# A minibinder for Rubrobacter xylanophilus phosphoenolpyruvate guanylyltransferase

Target sequence: MSVFAVVPVKELRGAKSRLGAVLDPVGRAGLTLHMLRRVVPALRGAGLRRVLVVSPDPAVLEEARLLGAAGLRQEGFGLNAALEEGRRRALEEGAGALLALPADLPLIEPADVAALLEVAGEGPCAVISPDDARSGTNALLLRPPGALPFSFGPGSFGVHLQAALRRGVRVRVCERPNVAFDLDSPEDLARLEASGGVQYRPRRA

Starting binder: MSKREREKYLKKVFKKAAKETEESGLKGLDAADAFYEILVKKFGLTPEEAKKLTNDYLVLLAEEMEKKQ

Modelled complex:
């Protein structure tokens, strides 16, 4: 079964804008690349041979290739457009399943990815991993790749779960702490630093 | 009310709303819609609180459907 991972990444210049109070643009770009350097190896370490990073930013695409992933230049605007472009490419390359996984999961490990794959079992399914609040979606595994429309964003956990139920798609919820933690705010960065993850990089004076 | 006290209250509300929804005989997403309406109209929860509890209810619905396969 060919599982393609699709990892959308924003342009570095505009990435993590909510962290502007604590990190300058160089620090935010560095943080984004650091998380990509965590996410791609976690996917590959779980045995996913097909990892596709989708971004409008050439520096992100080059970093993806250095990490052993393929890069796809994003043309549409926004997270869901990146995911749809990645899905289209994965289908063209014969994907039997798709794992949509944003890059901002700084604590993710190969064992977490393996758990998502194990929960999927065999046959058609959707596996949904929410954030801690069960509000957004931090991972979505679909077999076949087109089983659900993408509706990532605020409130998307309920939207994806309801879509699976409405369509009669076999659905499982997988909740792992390292998948549930996504880095978006200064509070999240402080929590990450306390856990021994990414080094905090103060805003330059 | 502290966050811990609020959480305990919401757990009690969840149980009461789920029982009332079960007694209605509604199934699937219709039950989830009824559950949400009970939380807002009868218990006066904020939309944010009601949405969160309804997501928890949807997880239970998904687990029940899984068992029937």
């Amino acid at each position: 079964m060919s599982v393609f991972a699709v990892v959308p990444v924003k342009e570095l210049r505009g990435a993590k804008s909510r962290l502007g109070a604590v990190l300058d643009p160089v620090g935010r770009a560095g943080l984004t690349l650091h998380m990509l350097r965590r996410v791609v190896p976690a996917l590959r370490g779980a045995g996913l041979r097909r990892v596709l990073v989708v971004s409008p930013d050439p520096a992100v695409l080059e970093e993806a290739r250095l990490l052993g992933a393929a890069g796809l230049r994003q043309e549409g605007f926004g997270l869901n457009a990146a995911l749809e472009e990645g899905r289209r490419r994965a289908l063209e390359e014969g994907a039997g399943a798709l794992l949509a996984l944003p890059a901002d999961l700084p604590l993710i490990e190969p064992a977490d990815v393996a758990a998502l794959l194990e929960v999927a079992g065999e046959g058609p399914c959707a596996v949904i991993s929410p954030d801690d609040a069960r509000s957004g979606t931090n991972a979505l595994l679909l077999r076949p790749p087109g089983a659900l429309p993408f509706s990532f964003g605020p409130g998307s956990f309920g939207v994806h779960l309801q879509a699976a139920l409405r369509r009669g798609v076999r659905v499982r919820v997988c909740e792992r702490p390292n998948v549930a933690f996504d880095l978006d705010s200064p509070e999240d960065l402080a929590r990450l630093e306390a856990s021994g993850g990414v080094q905090y990089r103060p805003r330059r004076a | 009310m502290s966050k811990r006290e609020r959480e305990k209250y919401l757990k009690k509300v969840f149980k009461k709303a789920a029982k009332e929804t079960e007694e209605s005989g509604l199934k699937g997403l219709d039950a989830a819609d009824a559950f949400y309406e009970i939380l807002v109209k009868k218990f006066g929860l904020t939309p944010e609180e009601a949405k969160k509890l309804t997501n928890d209810y949807l997880v239970l619905l998904a687990e029940e459907m899984e068992k029937k396969q």

The target site comprises a helix bearing Phe157, Leu161, Gln162 and Leu165, the loop and strand from Gly168 to Val173, and another loop with Ala133 and Arg134. The 69-residue binder meets it mainly through its third helix, joined by Leu29 from the second. Residues numbered above 69 are always the target's.

All structures and binding effects here come from computation rather than measurement. Each step modifies the current lead, the best design so far.

## The third helix and the target's backbone

Is the Leu58Ile + Ala62Asn + Met65Gln variant a stronger binder than the starting design?

Prediction: Yes, stronger, and it becomes the current lead. Where Ala62 only grazes the target, Asn62 hydrogen-bonds to the backbone of Val169 and Val171. Gln65 bonds to the backbone of Leu165, which Ile58 also reaches. Amides suit exposed backbone and may outweigh the lost bond from Asn55 to Arg134, though no replacement is tested alone.

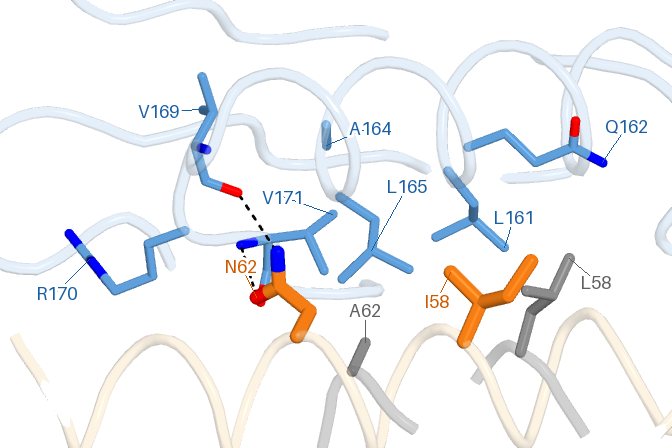
Leu58Ile and Ala62Asn near Leu161, Leu165, Val169 and Val171, with old side chains gray, new ones orange and target residues blue. These views use one predicted model apiece and draw its polar contacts as dashes; only those that persist from model to model count as bonds in the text.

Should I expect Ile58Leu + Asn62Leu + Gln65Met to boost binding?

Prediction: No, expect a decline. The binder shifts, Leu62 rests on Val171 and Met65 makes no lasting contact. Neither side chain replaces the amides' backbone bonds, a plausible cost.

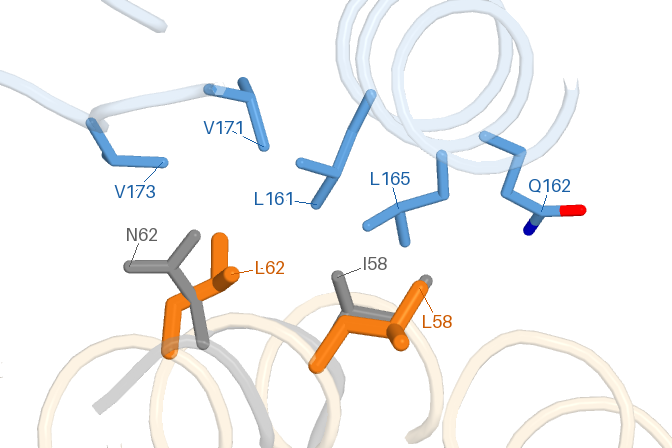
Asn62Leu and Ile58Leu near target Leu161 and Val171, with the old binder overlaid on the new pose.

Does the Ile58Leu + Asn62His + Glu66Asp variant bind less well than the current lead?

Prediction: No, about as well, so the lead stays. His62 bonds to Leu161's backbone and lies against Ala164 and Leu165, perhaps offsetting the lost asparagine bonds. Asp66 preserves the salt bridge to Arg172.

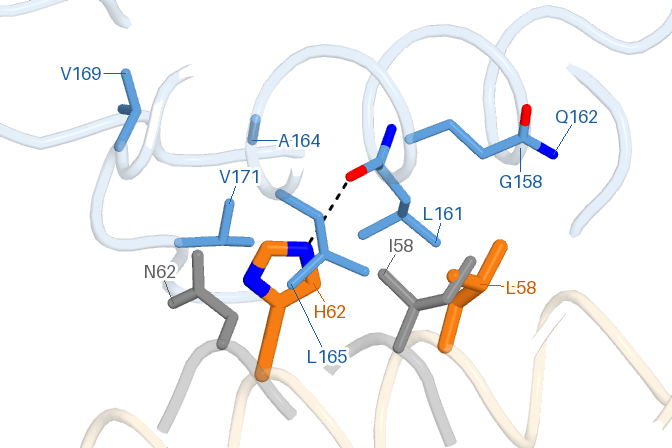
Asn62His and Ile58Leu near target Leu161, Ala164 and Leu165.

Is Val59Ile + Leu61Met + Asn62Met a stronger binder than the current lead?

Prediction: No, far weaker. Ile59 reaches Val173, but Met61 loosens its contact with Leu165, and positions 62 and 65 lose their backbone bonds. The added nonpolar contact apparently cannot compensate.

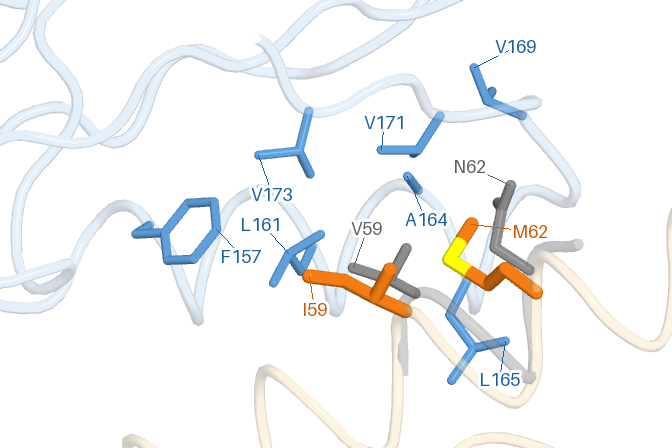
Asn62Met and Val59Ile near target Leu161, Val171 and Val173.

Should I expect Ile58Leu + Asn62Leu + Glu66Asp to boost binding?

Prediction: No, expect little change. Leu62 nestles among Leu161, Ala164, Leu165 and Val171, so burial may substitute for hydrogen bonds. The same leucines fare worse alongside Met65 and Glu66, suggesting that their neighbors matter.

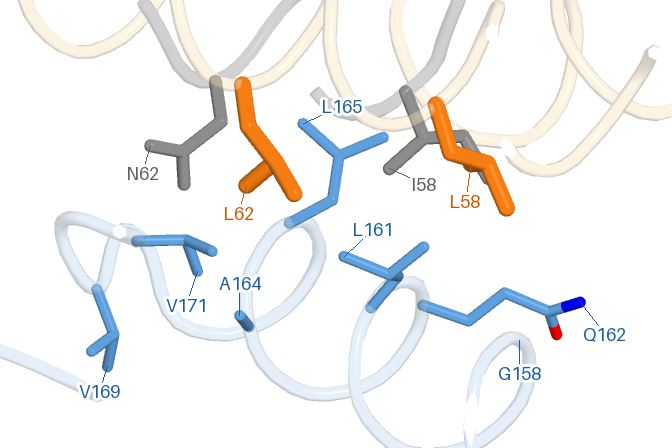
Asn62Leu and Ile58Leu near target Leu161, Leu165 and Val171.

## The second and third helices against the target's helix

Does Leu10Ala + Leu29Asp + Asn62His bind less well than the current lead?

Prediction: Yes, far less well, with no reliable placement on the target. Leu29 normally lies against Gln162, Leu165 and Arg166, and a short, charged aspartate probably covers that surface poorly.

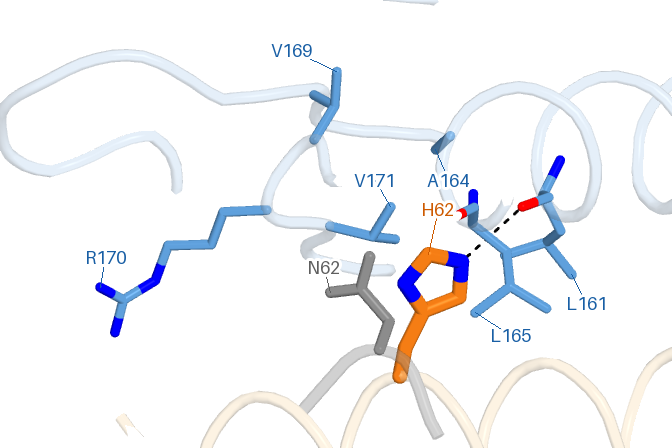
Asn62His near target Leu165, Val169 and Val171.

Is Asn62His + Gln65Arg + Glu66Asp a stronger binder than the current lead?

Prediction: No, weaker. His62 again bonds to Leu161, but Arg65 leaves Leu165 for Gly168 and Val169's backbone. Ile58 also loses Leu165, and the Arg172 salt bridge disappears. Uncovering Leu165 may contribute.

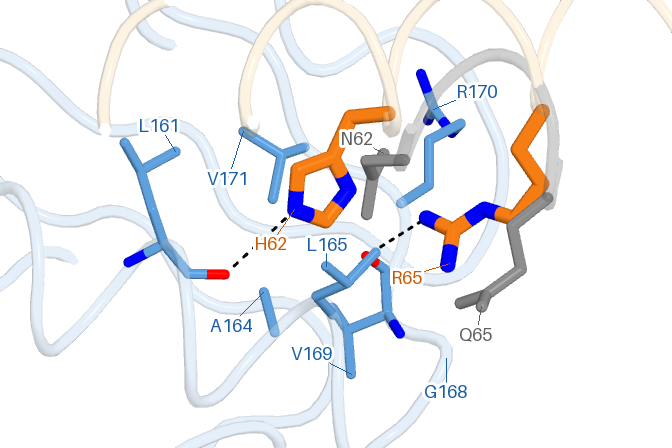
Asn62His and Gln65Arg near target Leu165, Gly168 and Val169.

Should I expect Leu29Tyr + Asn55Gln + Asn62Asp to boost binding?

Prediction: No, expect a steep decline. The binder's position is uncertain, so only chemistry offers clues: Asp62 cannot donate hydrogen bonds as asparagine does, and the larger Tyr29 and Gln55 may crowd the target's helix.

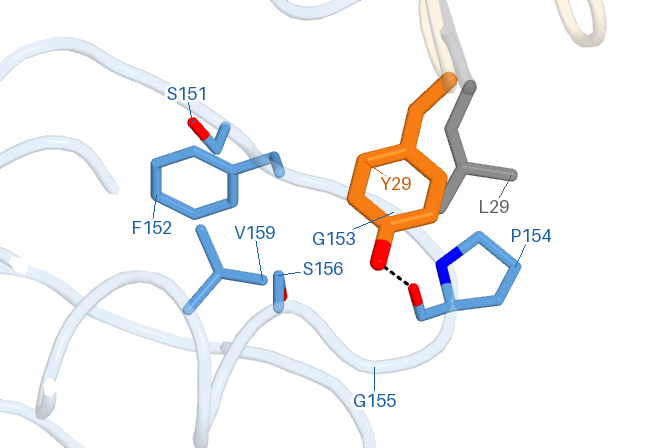
Leu29Tyr near target Phe152, Pro154 and Val159, with the old binder overlaid on the new pose.

Does Leu10Lys + Leu29Asp + Asn62His bind less well than the current lead?

Prediction: Yes, far less well, and no dependable complex emerges. Asp29 with His62 fares badly whether position 10 is alanine or lysine. Since His62 is sometimes tolerated, losing Leu29's packing is a reasonable suspect.

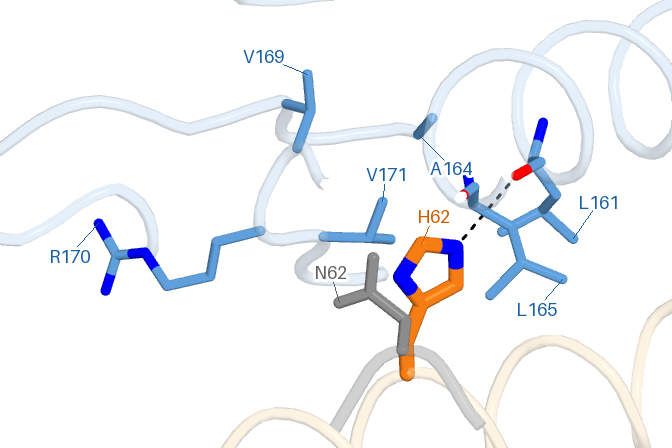
Asn62His near target Leu161, Ala164 and Val171.

Is Asn55Val + Val59Leu + Asn62Phe a stronger binder than the current lead?

Prediction: No, far weaker. Phe62 trades backbone bonds for nonpolar packing, while Val55 and Ile58 lose Leu161, and Leu29 and Ile58 lose Gln162. The bulky ring may prop the helices apart.

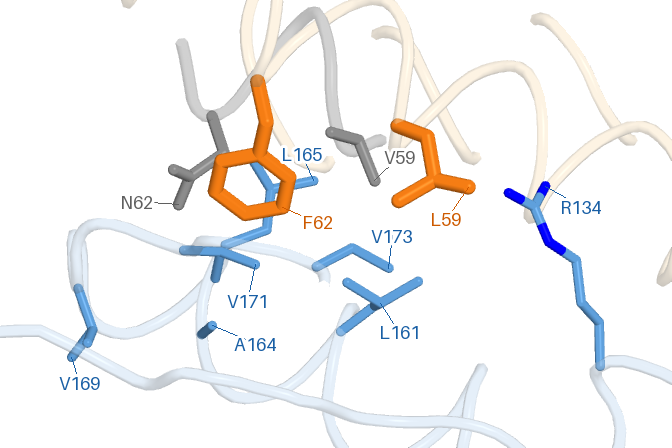
Asn62Phe and Val59Leu near target Leu161, Leu165 and Val171.

Should I expect Gly28Trp + Ile58Val + Gln65Ser to boost binding?

Prediction: No, expect a large decline, with contacts too uncertain to read. All three original residues adjoin Leu165. Val58 and Ser65 may fall short of it, while tryptophan may strain the binder's loop.

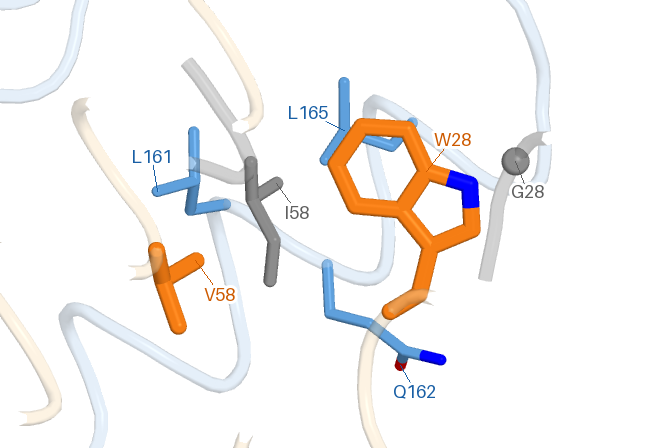
Ile58Val and Gly28Trp near target Leu161, Gln162 and Leu165.

Does Leu29Gln + Asp56Trp + Ile58Trp bind less well than the current lead?

Prediction: Yes, far less well, without a trustworthy pose. The replacements remove Arg134's acidic partner, make position 29 polar and put a large ring where Ile58 fits against the target's helix. Any could be responsible.

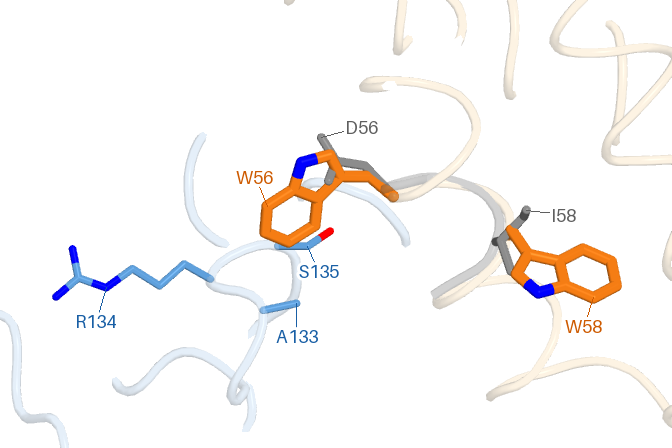
Asp56Trp and Ile58Trp with target Ala133, Arg134 and Ser135, the old binder overlaid on the new pose.

Is Ile58Leu + Asn62His + Lys67Arg a stronger binder than the current lead?

Prediction: No, far weaker, and its placement is unresolved. Leu58 and His62 are tolerated alongside Asp66, and Lys67 has no regular target partner, so contacts do not explain this result.

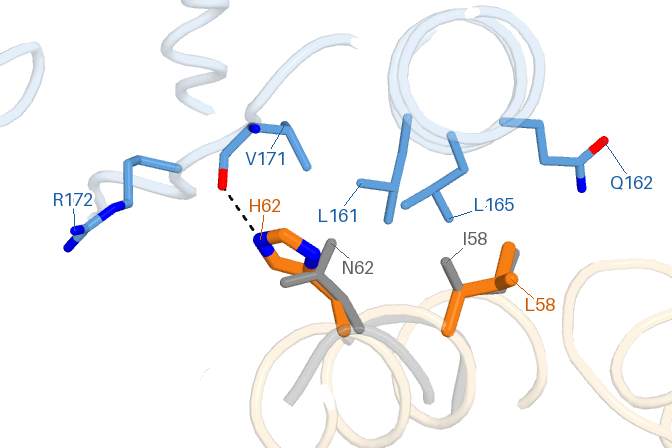
Asn62His and Ile58Leu near target Leu165 and Val171, with the old binder overlaid on the new pose.

Should I expect Leu29Asp + Ile58Val + Asn62Tyr to boost binding?

Prediction: No, expect a sharp decline, with no convincing bound arrangement. Likely costs are less nonpolar cover for Leu165 and a bulky ring replacing Asn62's amide.

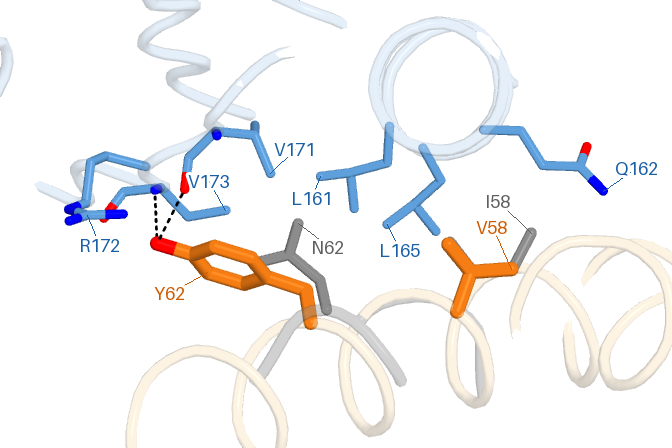
Asn62Tyr and Ile58Val near target Leu161 and Val171, with the old binder overlaid on the new pose.

## The interface rim and the supporting helices

Does Pro47Glu + Lys51Gln + Glu66Ile bind less well than the current lead?

Prediction: No, it binds better and becomes the current lead. Ile66 gives up the Arg172 salt bridge but stays against Arg170, whose long side chain can accommodate a nonpolar neighbor. Gln51 brushes Gln162, and Lys52 gains a bond to Ala133's backbone. Glu47 has no stable target contact, though replacing proline might adjust the helix.

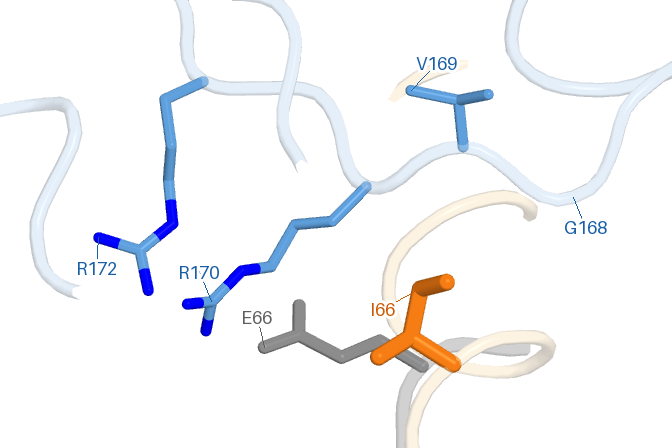
Glu66Ile near target Arg170 and Arg172.

Is Leu10Lys + Lys12Glu + Val59Ile a stronger binder than the current lead?

Prediction: Yes, slightly stronger, and all three replacements carry forward. Ile59 keeps Leu161 and extends to Val173, plausibly filling nonpolar space. Positions 10 and 12 lie outside the interface but could act indirectly. The earlier decline involving Ile59 probably reflects its accompanying methionines.

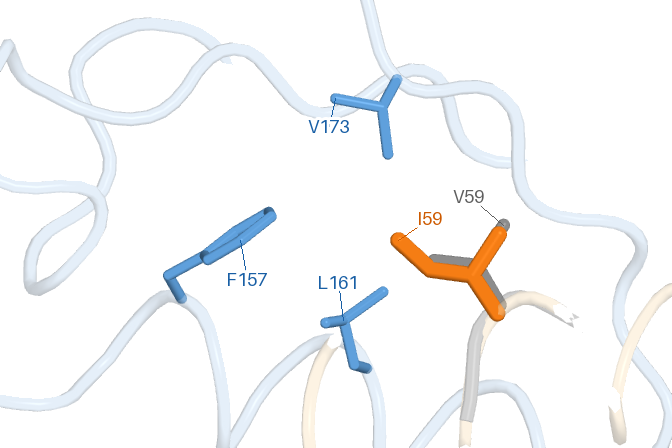
Val59Ile near target Phe157, Leu161 and Val173.

Should I expect Gly28Ile + Leu29Asn + Lys52Trp to boost binding?

Prediction: No, expect a decline. Asn29 retains only Arg166, and Trp52 exchanges the Ala133 bond for contact with Arg134. Gains that include Ile28 meeting Leu165 and Asp33 bonding to Gln162 seem insufficient.

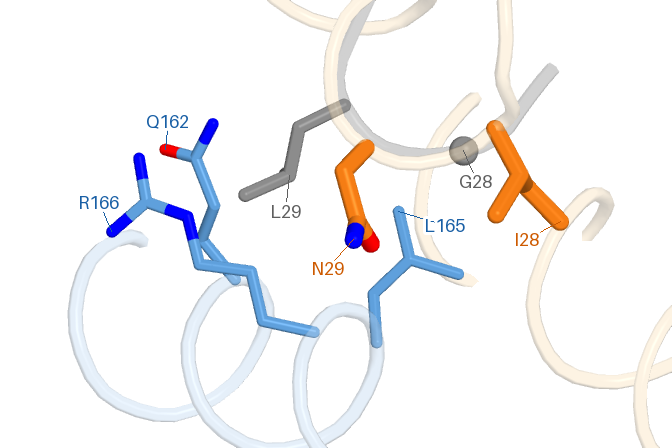
Leu29Asn and Gly28Ile near target Gln162, Leu165 and Arg166.

Does Glu20Ala + Tyr36Lys + Leu39Ala bind less well than the current lead?

Prediction: No, about as well, and the lead is retained. These positions in the first and second helices make no sustained target contact before or after, which fits a neutral result.

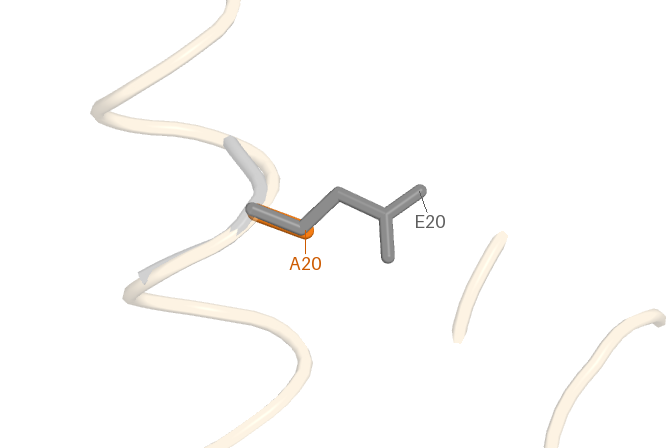
Glu20Ala, with no target residue near enough to draw.

Is Lys8Ala + Ile66Glu + Lys68Ala a stronger binder than the current lead?

Prediction: No, slightly weaker. Glu66 restores the Arg172 salt bridge, but Gln65 loses its bond to Leu165. Neither replaced lysine engages the target, so the result hints that isoleucine suits position 66 without isolating its effect.

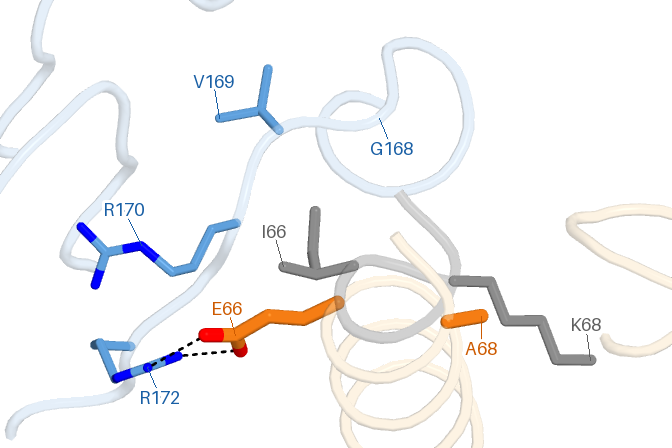
Ile66Glu and Lys68Ala with target Arg170 and Arg172.

## The whole interface

The best design, predicted to bind far better than the start, carries Leu10Lys + Lys12Glu + Pro47Glu + Lys51Gln + Leu58Ile + Val59Ile + Ala62Asn + Met65Gln + Glu66Ile.

Final binder: MSKREREKYKKEVFKKAAKETEESGLKGLDAADAFYEILVKKFGLTEEEAQKLTNDYIILLNEEQIKKQ

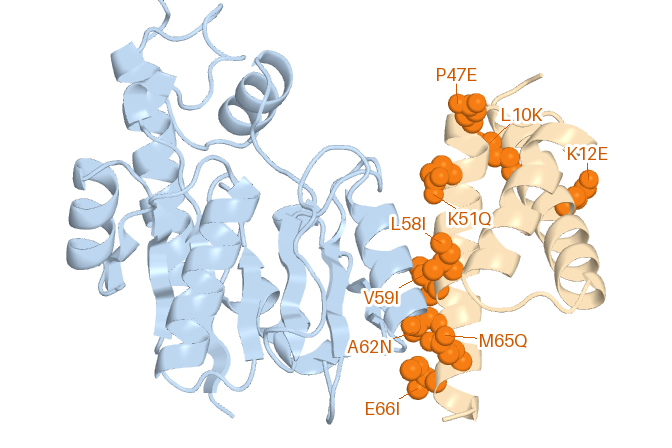
The final complex, with the target pale blue, the binder pale orange and side chains that differ from the start as orange spheres.

The predictions favor medium-sized nonpolar side chains over the target's Leu161, Leu165 and Val173, supplied by the binder's Leu29, Ile58, Ile59 and Leu61. Beside them, they favor amides that reach exposed backbone: Asn62 to Val169 and Val171, and Gln65 to Leu165. Histidine or leucine at 62 keeps pace only in combination with Leu58 and Asp66. At the rim, the favored arrangement has Lys52 bonding to Ala133, Asn55 against Leu161, Asp56 paired with Arg134 and Ile66 against Arg170. A salt bridge to Arg172 appears dispensable.

Because replacements come in groups, the warnings are inferences. The predictions disfavor designs with a polar or charged residue at 29, methionine, aspartate, phenylalanine or tyrosine at 62, valine or tryptophan at 58, or any of the tested substitutes for Gln65.